Engineer: The target is a DUF6970 domain-containing protein from Dokdonella sp., possibly just one domain of it.

Target sequence: MKPAMTLATLFAAILAGPSACATNRPMQAEWVAQMIARFEAEPVANPPRRILRYRYRDQFVYYVPPSCCDQPSTLYDAKGKVLCAPDGGLTGRGDGRCTDFREKRSNESLVWSDVRKR

Starting antibody Fv: VH: QVQLVQSGAEVKKPGSSVKVSCKASGYTFFYYFFHWVRQAPGQGLEWMGWIQQFFGAIQYNEKFKGRVTITADKSTSTAYMELSSLRSEDTAVYYCAREYKGSLYWGQGTTVTVSS VL: DIQMTQSPSSLSASVGDRVTITCKASQNIYNRLAWYQQKPGKAPKSLISSASNLQSGVPSRFSGSGSGTDFTLTISSLQPEDFATYFCQQSYFPPLTFGQGTKVEIK

Computed backbone of the complex, before any changes:
């Protein structure tokens, strides 16, 4: 039985919606909230910024796709440490540290997307 | 028009450190990899590493790992490369470079001379 | 690391000559190759990206071809301002690596 999955899922769903607190974001780690605030301090990107979560290499990871064609992506561990750039950049293959990310990732979920109109 | 303007030439003693700066005018964001490459006298080009400042992605050539530190300051549009424990073979011209249209576009270079 | 080997290491040619420089990668790099020109005391200047894409402001006498492991830079009619050292660079996989250079001298 995996009781931790049930509790974590409930907290994410419950905390995402109801509060009239200072933000409309779902409850998340402090470093993720800080990153979202940094994005919201910039003009809305085209396409809009987003943060995705996956399982990869036996851990949860956070993926930030590029906002434009030649920029690298970034992958973080759950503590906010940069693991790699899995794609994009000059190489088209990011930094070469996570070339199997697309093949080996699973359990995709949206953490946040920028919903501002430009 | 984007220009990369680097700090001036330096003469250093072995065992010390050098920090080279590169100011990127006309460049609005550090969302791209920003590179450092060096060239010893009469030698080829050697990639040292890169930084993507906004997300904090950094990678070093293993040859320099432990001695090189690459940083950037978005508020001044300036990147930095610091090389520690200098040796005479670190005498080189150090270039910053930005990515554009599938290629590298380079600063003017900073000559670093390491001599006793 | 991906090794980039240029040929020749140097050459002498006359104004108007067709000049060909080759670059061989130690593994398949697809089209992830750039060419640079460097004059004495100057930073490298981008000529070609993605094996064949001419950069803005570069004269049309410069061209690039090849894919996989074998690449060529061609100057169709050498001009006095073209004497320089030319480098290839792979941008397929870090560490990014350069060929050792080809020095082109005008007779």
């Amino acid at each position: 039985m995996k009781p931790a999955m049930t509790l974590a899922t409930l907290f994410a769903a419950i905390l995402a919606g109801p509060s009239a607190c200072a933000t409309n974001r779902p409850m998340q780690a402090e470093w993720v909230a800080q990153m979202i605030a940094r994005f919201e301090a910039e003009p809305v990107a085209n396409p809009p910024r987003r943060i995705l979560r996956y399982r990869y290499r036996d851990q949860f990871v956070y993926y930030v796709p590029p906002s434009c064609c030649d920029q690298p992506s970034t992958l973080y561990d759950a503590k906010g440490k940069v693991l790699c750039a899995p794609d994009g950049g000059l190489t088209g293959r990011g930094d070469g540290r996570c070339t199997d990310f697309r093949e080996k990732r699973s359990n995709e979920s949206l953490v946040w997307s920028d919903v501002r109109k430009r | 028009q984007v220009q990369l303007v680097q700090s001036g030439a330096e003469v250093k003693k072995p065992g010390s450190s050098v920090k080279v700066s590169c100011k990127a005018s006309g460049y609005t964001f550090f969302y791209y990899f920003f590179h450092w490459v060096r060239q010893a006298p009469g030698q080829g080009l050697e990639w040292m590493g890169w930084i993507q400042q906004f997300f904090g992605a950094i990678q070093y050539n293993e040859k320099f790992k432990g001695r090189v530190t690459i940083t950037a300051d978005k508020s001044t549009s300036t990147a930095y490369m610091e090389l520690s424990s200098l040796r005479s073979e670190d005498t080189a011209v150090y270039y910053c470079a930005r990515e554009y249209k599938g290629s590298l576009y380079w600063g003017q270079g900073t000559t670093v001379t390491v001599s006793s | 690391d991906i090794q980039m080997t240029q040929s020749p290491s140097s050459l002498s040619a006359s104004v108007g000559d067709r000049v060909t420089i080759t670059c061989k990668a130690s593994q398949n790099i697809y089209n992830r190759l750039a060419w640079y020109q460097q004059k004495p005391g100057k930073a490298p200047k981008s000529l070609i990206s993605s094996a064949s894409n001419l950069q803005s402001g570069v004269p049309s006498r410069f061209s690039g071809s090849g894919s996989g492991t074998d690449f060529t830079l061609t100057i169709s009619s050498l001009q006095p301002e073209d004497f320089a050292t030319y480098f290839c660079q792979q941008s397929y996989f870090p560490p990014l690596t350069f060929g050792q250079g080809t020095k082109v001298e005008i007779k």

Where is the site?

Analyst: Mostly on loops, around the target's Asp70 to Pro72 and Gly88 to Arg97. Numbering is sequential along each chain. Every structure and binding effect here comes from computation, not experiment.

Engineer: The first round is heavy-chain F55T with light-chain F93I. What do the old residues touch?

Analyst: Phe55 lies against the target's Phe39, Val64, Thr74 and Tyr76, and Phe93 against its Gly96. The pair is predicted to bind far better and becomes the incumbent. Thr55 now meets Val82, Ile93 meets Arg93, and heavy-chain Lys101 gains a backbone hydrogen bond to the target's Asp70. Smaller side chains may let the loops settle differently, though either mutation could be responsible.

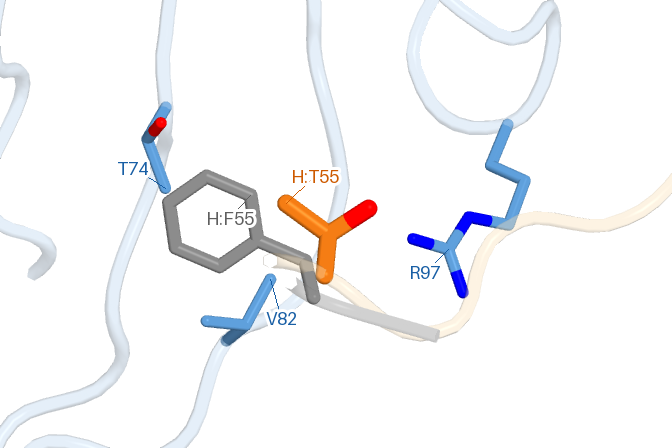
Heavy-chain F55T near Thr74, Val82 and Arg97, with the old side chain gray, the new one orange and target residues blue. The close-ups each come from a single predicted structure, whose polar contacts are dashed; the discussion ignores those that don't recur across predictions.

Engineer: What about heavy-chain F54W with light-chain P94R?

Analyst: Phe54 grazes the target's Thr74 and Tyr76, and Pro94 its Thr91. The calculation strongly disfavors this. Trp54 hydrogen-bonds to Thr74 and Arg94 to the Gly94 backbone, but heavy-chain Trp50 and light-chain Ile93 lose contacts. The new bonds may not repay the lost packing.

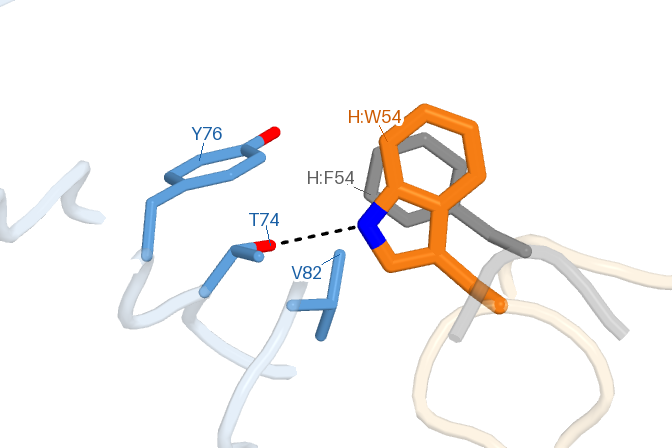
Heavy-chain F54W with target Thr74, Tyr76 and Val82.

Engineer: And heavy-chain Y32G/F33G?

Analyst: Tyr32 rests on the target's Asp70 and Gln71, while Phe33 spans Pro72, Gly89, Gly94 and Asp95. Predicted binding is worse. Gly32 only brushes Pro72 and Gly33 has no stable contact, so removing both rings probably leaves a hollow.

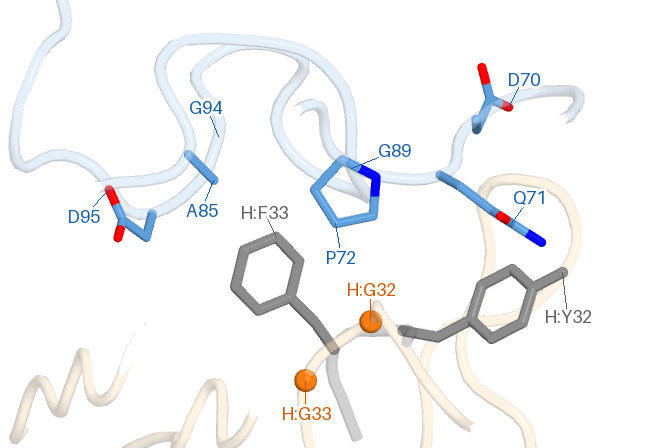
Heavy-chain Y32G/F33G with target Asp70, Gln71, Pro72, Gly89, Gly94 and Asp95.

Engineer: Heavy-chain Y32K with light-chain S91D?

Analyst: Tyr32 covers the target's Asp70 and Gln71, and Ser91 touches its Leu90. This is predicted to be very damaging, and no reliable pose emerges. Losing the ring or burying a charge beside leucine could each contribute.

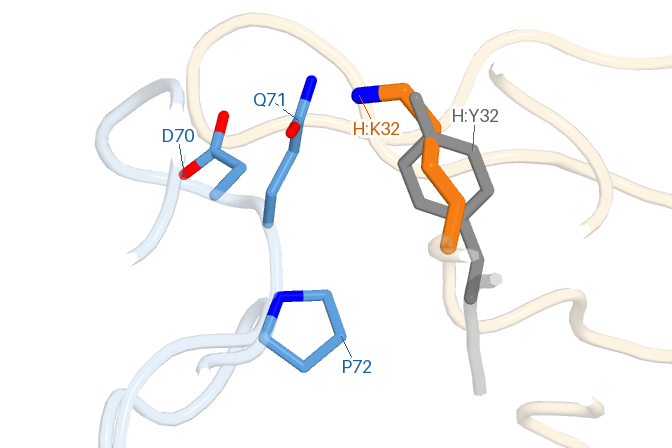
Heavy-chain Y32K with target Asp70, Gln71 and Pro72.

Engineer: How does heavy-chain Y32H/E99R fare?

Analyst: Besides Tyr32, it replaces Glu99, which packs against the target's Leu90 and hydrogen-bonds to its backbone. It is heavily disfavored by the calculation, with the binding geometry uncertain. Arginine presumably cannot replace glutamate as an acceptor for a backbone NH.

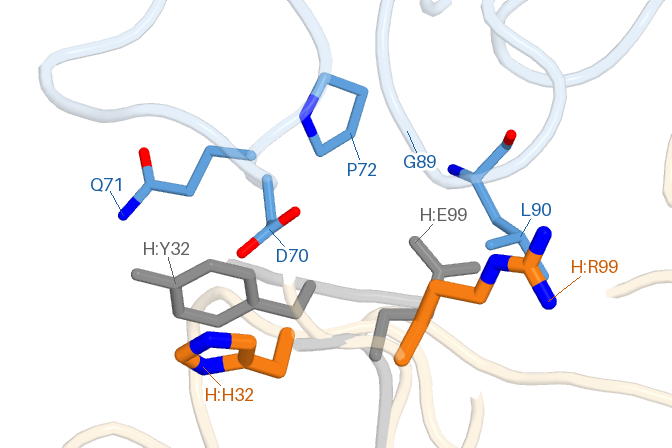
Heavy-chain Y32H/E99R overlaid on the earlier pose, with target Asp70, Gln71, Pro72 and Leu90.

Engineer: Suppose heavy-chain Y32H comes with heavy-chain S103N instead?

Analyst: Ser103 just reaches the target's Leu90. This is predicted to bind worse. His32 keeps tyrosine's partners and Asn103 still skims Leu90, so contacts don't explain it. The milder loss does suggest that E99R adds harm in the previous round.

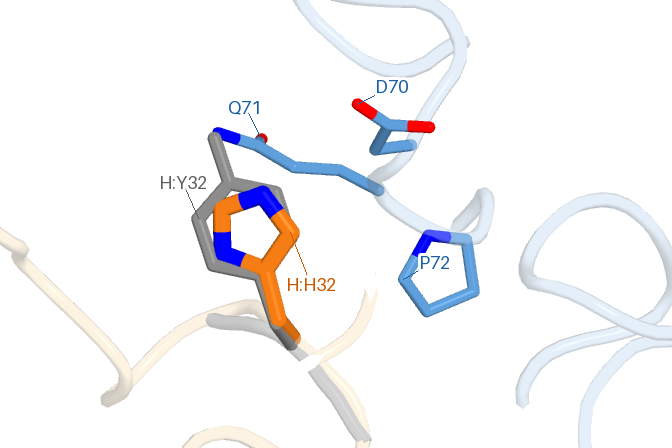
Heavy-chain Y32H with target Asp70, Gln71 and Pro72.

Engineer: Heavy-chain Y32F with light-chain S91G?

Analyst: These again alter the contacts with the target's Asp70, Gln71 and Leu90. The pair is predicted to be tolerated, about level with the incumbent, which stays. Phe32 keeps the packing, while Gly91 lightly touches Leu90 and Thr91. Tyrosine's ring seems to matter more than its hydroxyl.

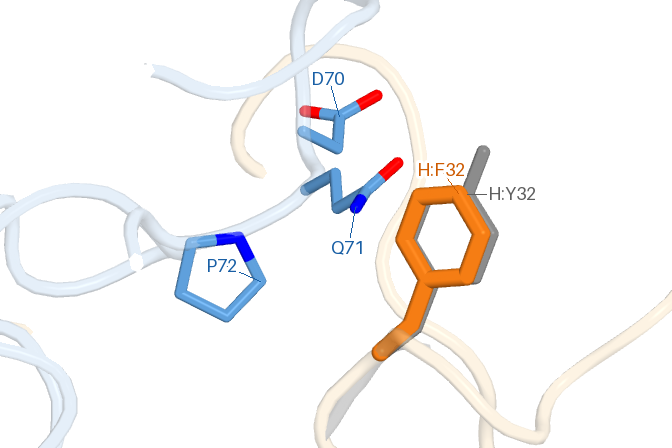
Heavy-chain Y32F with target Asp70, Gln71 and Pro72.

Engineer: Heavy-chain S103L with light-chain R32H?

Analyst: Ser103 borders the target's Leu90; Arg32 hydrogen-bonds to that residue's backbone and leans on Thr91. Predicted binding is much worse. Leu103 adds no real packing and His32 loses the bond, probably because it lacks arginine's reach.

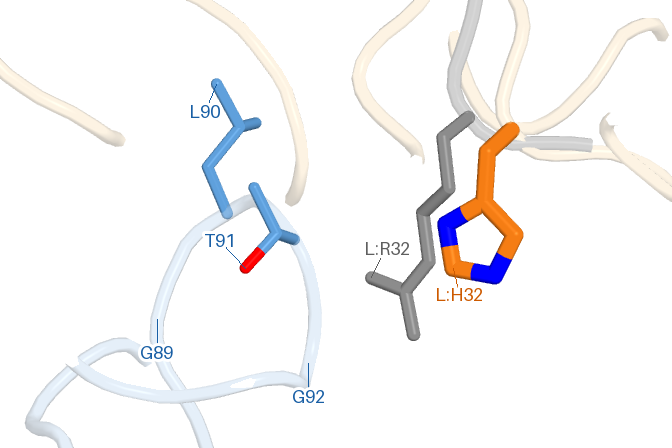
Light-chain R32H with target Gly89, Leu90, Thr91 and Gly92.

Engineer: What happens with heavy-chain Y100F/K101V?

Analyst: Tyr100 grazes the target's Asp70, to which the Lys101 backbone is hydrogen-bonded. The calculation disfavors this sharply. Val101 keeps the bond and Phe100 brushes Cys69 and Asp70, so contacts explain little. Losing a positive charge near aspartate is one possibility.

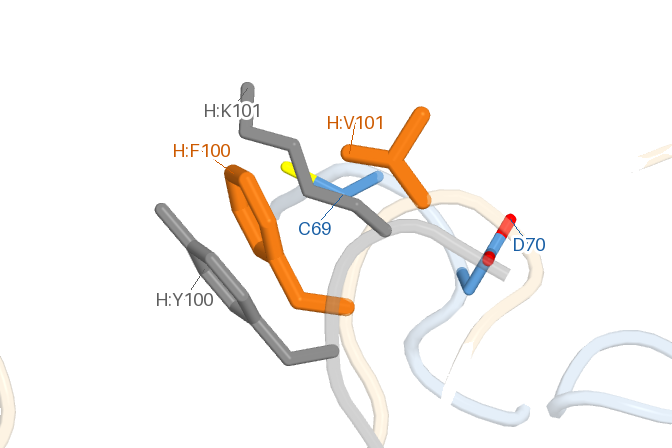
Heavy-chain Y100F/K101V with target Cys69 and Asp70.

Engineer: Heavy-chain T55W with light-chain S91M?

Analyst: Thr55 sits against the target's Val82, and Ser91 against its Leu90. The pair is predicted to be severely damaging and has no dependable pose. Both replacements are larger, so crowding is plausible.

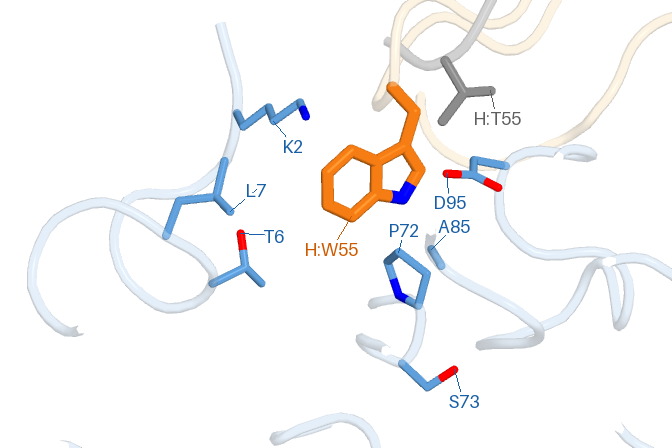
Heavy-chain T55W with target Pro72, Ser73, Ala85 and Asp95.

Engineer: And heavy-chain T55D with light-chain R32I?

Analyst: Thr55 supplies the contact with the target's Val82, and Arg32 the bond to its Leu90 backbone. This is predicted to bind far worse, with placement unresolved. Aspartate likely suits a valine neighbor poorly, and isoleucine's side chain cannot hydrogen-bond.

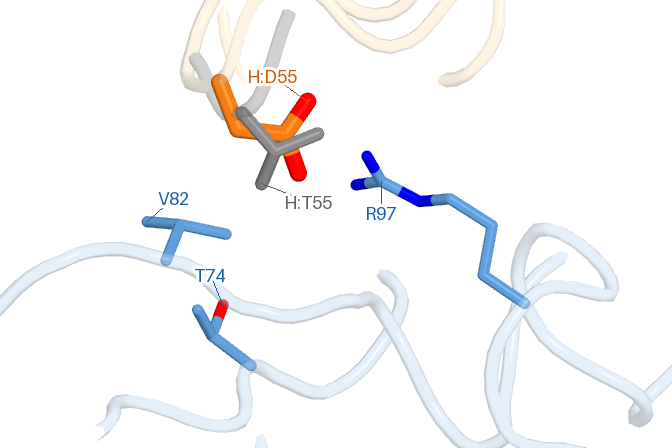
Heavy-chain T55D overlaid on the earlier pose, with target Thr74, Val82 and Arg97.

Engineer: Heavy-chain L104K with light-chain Y92S?

Analyst: Leu104 packs against the target's Leu90, and Tyr92 against its Arg93. The calculation strongly disfavors the change and settles on no convincing pose. It may cost both a hydrophobic pairing and an aromatic surface for arginine.

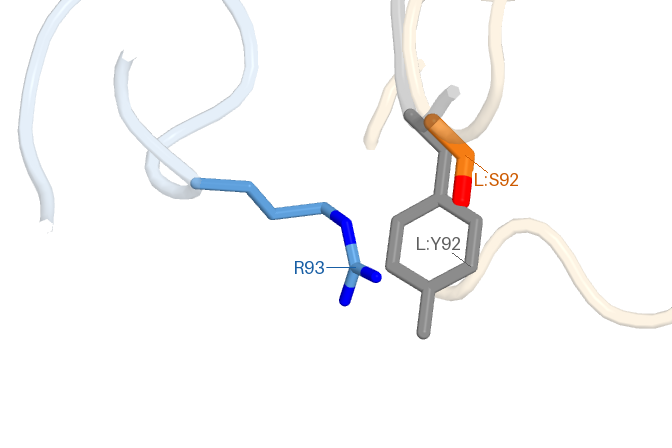
Light-chain Y92S overlaid on the earlier pose, with target Arg93.

Engineer: What about heavy-chain Y31R/Y100H?

Analyst: Tyr31 lies on the target's Gln71, and Tyr100 skims its Asp70. The pair is predicted to be advantageous and becomes the incumbent. Both replacements keep those contacts. Heavy-chain Thr55 gains a backbone bond to the target's Arg97, while light-chain Arg32 loses its packing on Thr91. Extra positive charge near Asp70 might help, but neither mutation is isolated.

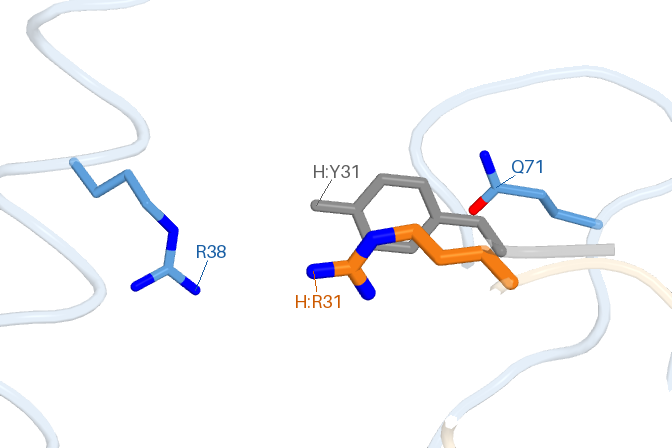
Heavy-chain Y31R with target Arg38 and Gln71.

Engineer: Heavy-chain A57D with light-chain Y92I?

Analyst: Ala57 nestles against the target's Asp95, and Tyr92 now only grazes its Thr91 and Arg93. Predicted binding falls steeply, with no trustworthy pose. Repulsion between Asp57 and Asp95 is a reasonable suspect.

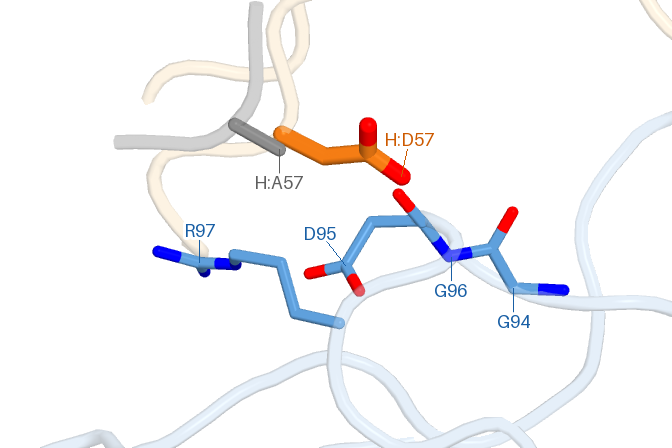
Heavy-chain A57D overlaid on the earlier pose, with target Gly94, Asp95, Gly96 and Arg97.

Engineer: Heavy-chain F33H/T55W?

Analyst: Phe33 bridges the target's Pro72, Gly89, Gly94 and Asp95, while Thr55 touches Val82 and hydrogen-bonds to Arg97. This is predicted to be very damaging, and the arrangement is uncertain. Histidine may be too polar for that surface, or tryptophan too bulky.

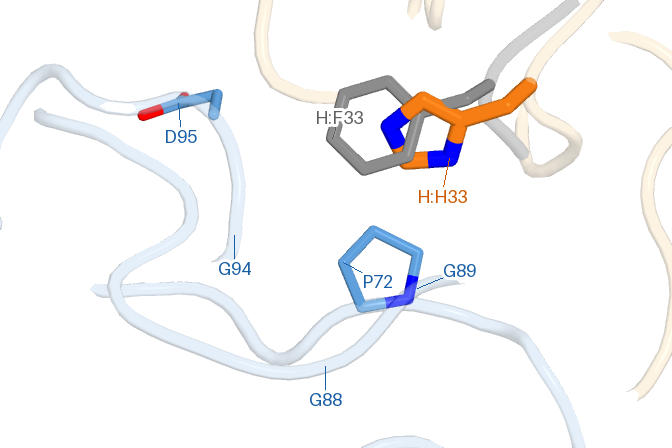
Heavy-chain F33H overlaid on the earlier pose, with target Pro72, Gly89, Gly94 and Asp95.

Engineer: And heavy-chain T55Y/S103I?

Analyst: Thr55 engages the target's Val82 and Arg97, and Ser103 sits at the edge of its Leu90. The calculation heavily disfavors this, again without a credible pose. Every design with a ring at heavy-chain 55 trails its threonine counterpart, suggesting limited room, although a second mutation always differs too.

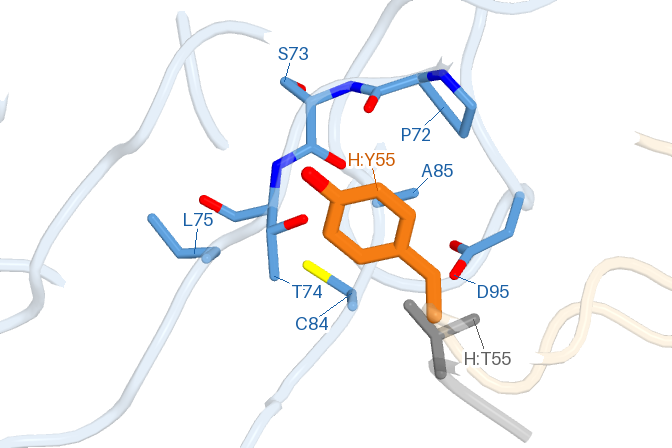
Heavy-chain T55Y overlaid on the earlier pose, with target Pro72, Thr74, Cys84 and Asp95.

Engineer: Heavy-chain Q52L with light-chain N31S?

Analyst: Gln52 brushes the target's Pro72 and Ala85, and Asn31 has no consistent contact. The pair is predicted to bind better and becomes the incumbent. Leu52 packs against Pro72, while Ser31 stays off the target. On the heavy chain, Phe54 also reaches Pro72, Thr55 meets Cys84 and Arg31 hydrogen-bonds to Thr74, though Trp50 leaves Thr91. Leucine plausibly suits proline's nonpolar ring, but N31S could contribute indirectly.

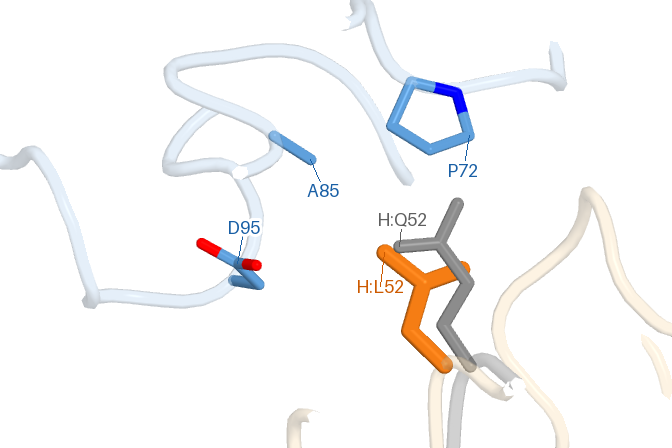
Heavy-chain Q52L with target Pro72, Ala85 and Asp95.

Engineer: Which design comes out best overall?

Analyst: That one, carrying heavy-chain Y31R/Q52L/F55T/Y100H and light-chain N31S/F93I. It is predicted to bind far better than the start, with a confidently modelled interface.

Final sequences: VH: QVQLVQSGAEVKKPGSSVKVSCKASGYTFFRYFFHWVRQAPGQGLEWMGWILQFTGAIQYNEKFKGRVTITADKSTSTAYMELSSLRSEDTAVYYCAREHKGSLYWGQGTTVTVSS VL: DIQMTQSPSSLSASVGDRVTITCKASQNIYSRLAWYQQKPGKAPKSLISSASNLQSGVPSRFSGSGSGTDFTLTISSLQPEDFATYFCQQSYIPPLTFGQGTKVEIK

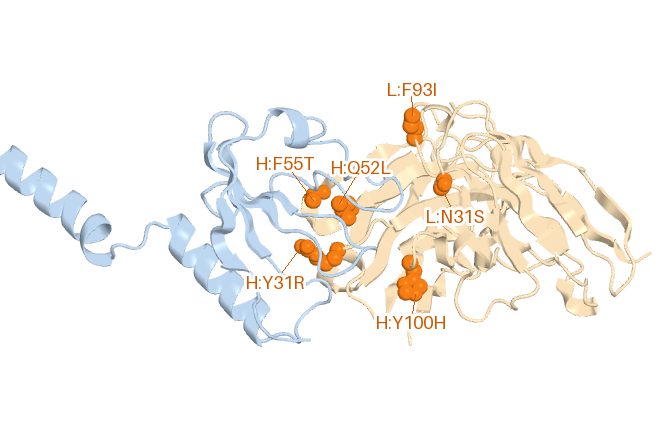
The final complex, with the target pale blue, the binder pale orange and side chains that differ from the start as orange spheres.

Engineer: So what does this target want from a binder?

Analyst: Mutations come in pairs, so individual preferences are inferred. The predictions favor nonpolar cover for the target's Pro72, from heavy-chain Phe33, Leu52 and Phe54. Its Asp70 and Gln71 suit tyrosine or phenylalanine at heavy-chain 32, with Arg31 and Lys101 nearby. Heavy-chain Thr55 and Ala57 stay compact, threonine beside the target's Val82 and both beside its Asp95 and Arg97.

The target's Leu90 takes packing from heavy-chain Leu104 and hydrogen bonds to its backbone from heavy-chain Glu99 and light-chain Arg32, with a small residue at light-chain 91. Light-chain Tyr92 offers a ring to the target's Arg93.

The predictions argue against large rings at heavy-chain 55, aspartate at heavy-chain 55 or 57, stripping the rings from heavy-chain 32 and 33, and new charges or lost hydrogen bonds around the target's Leu90.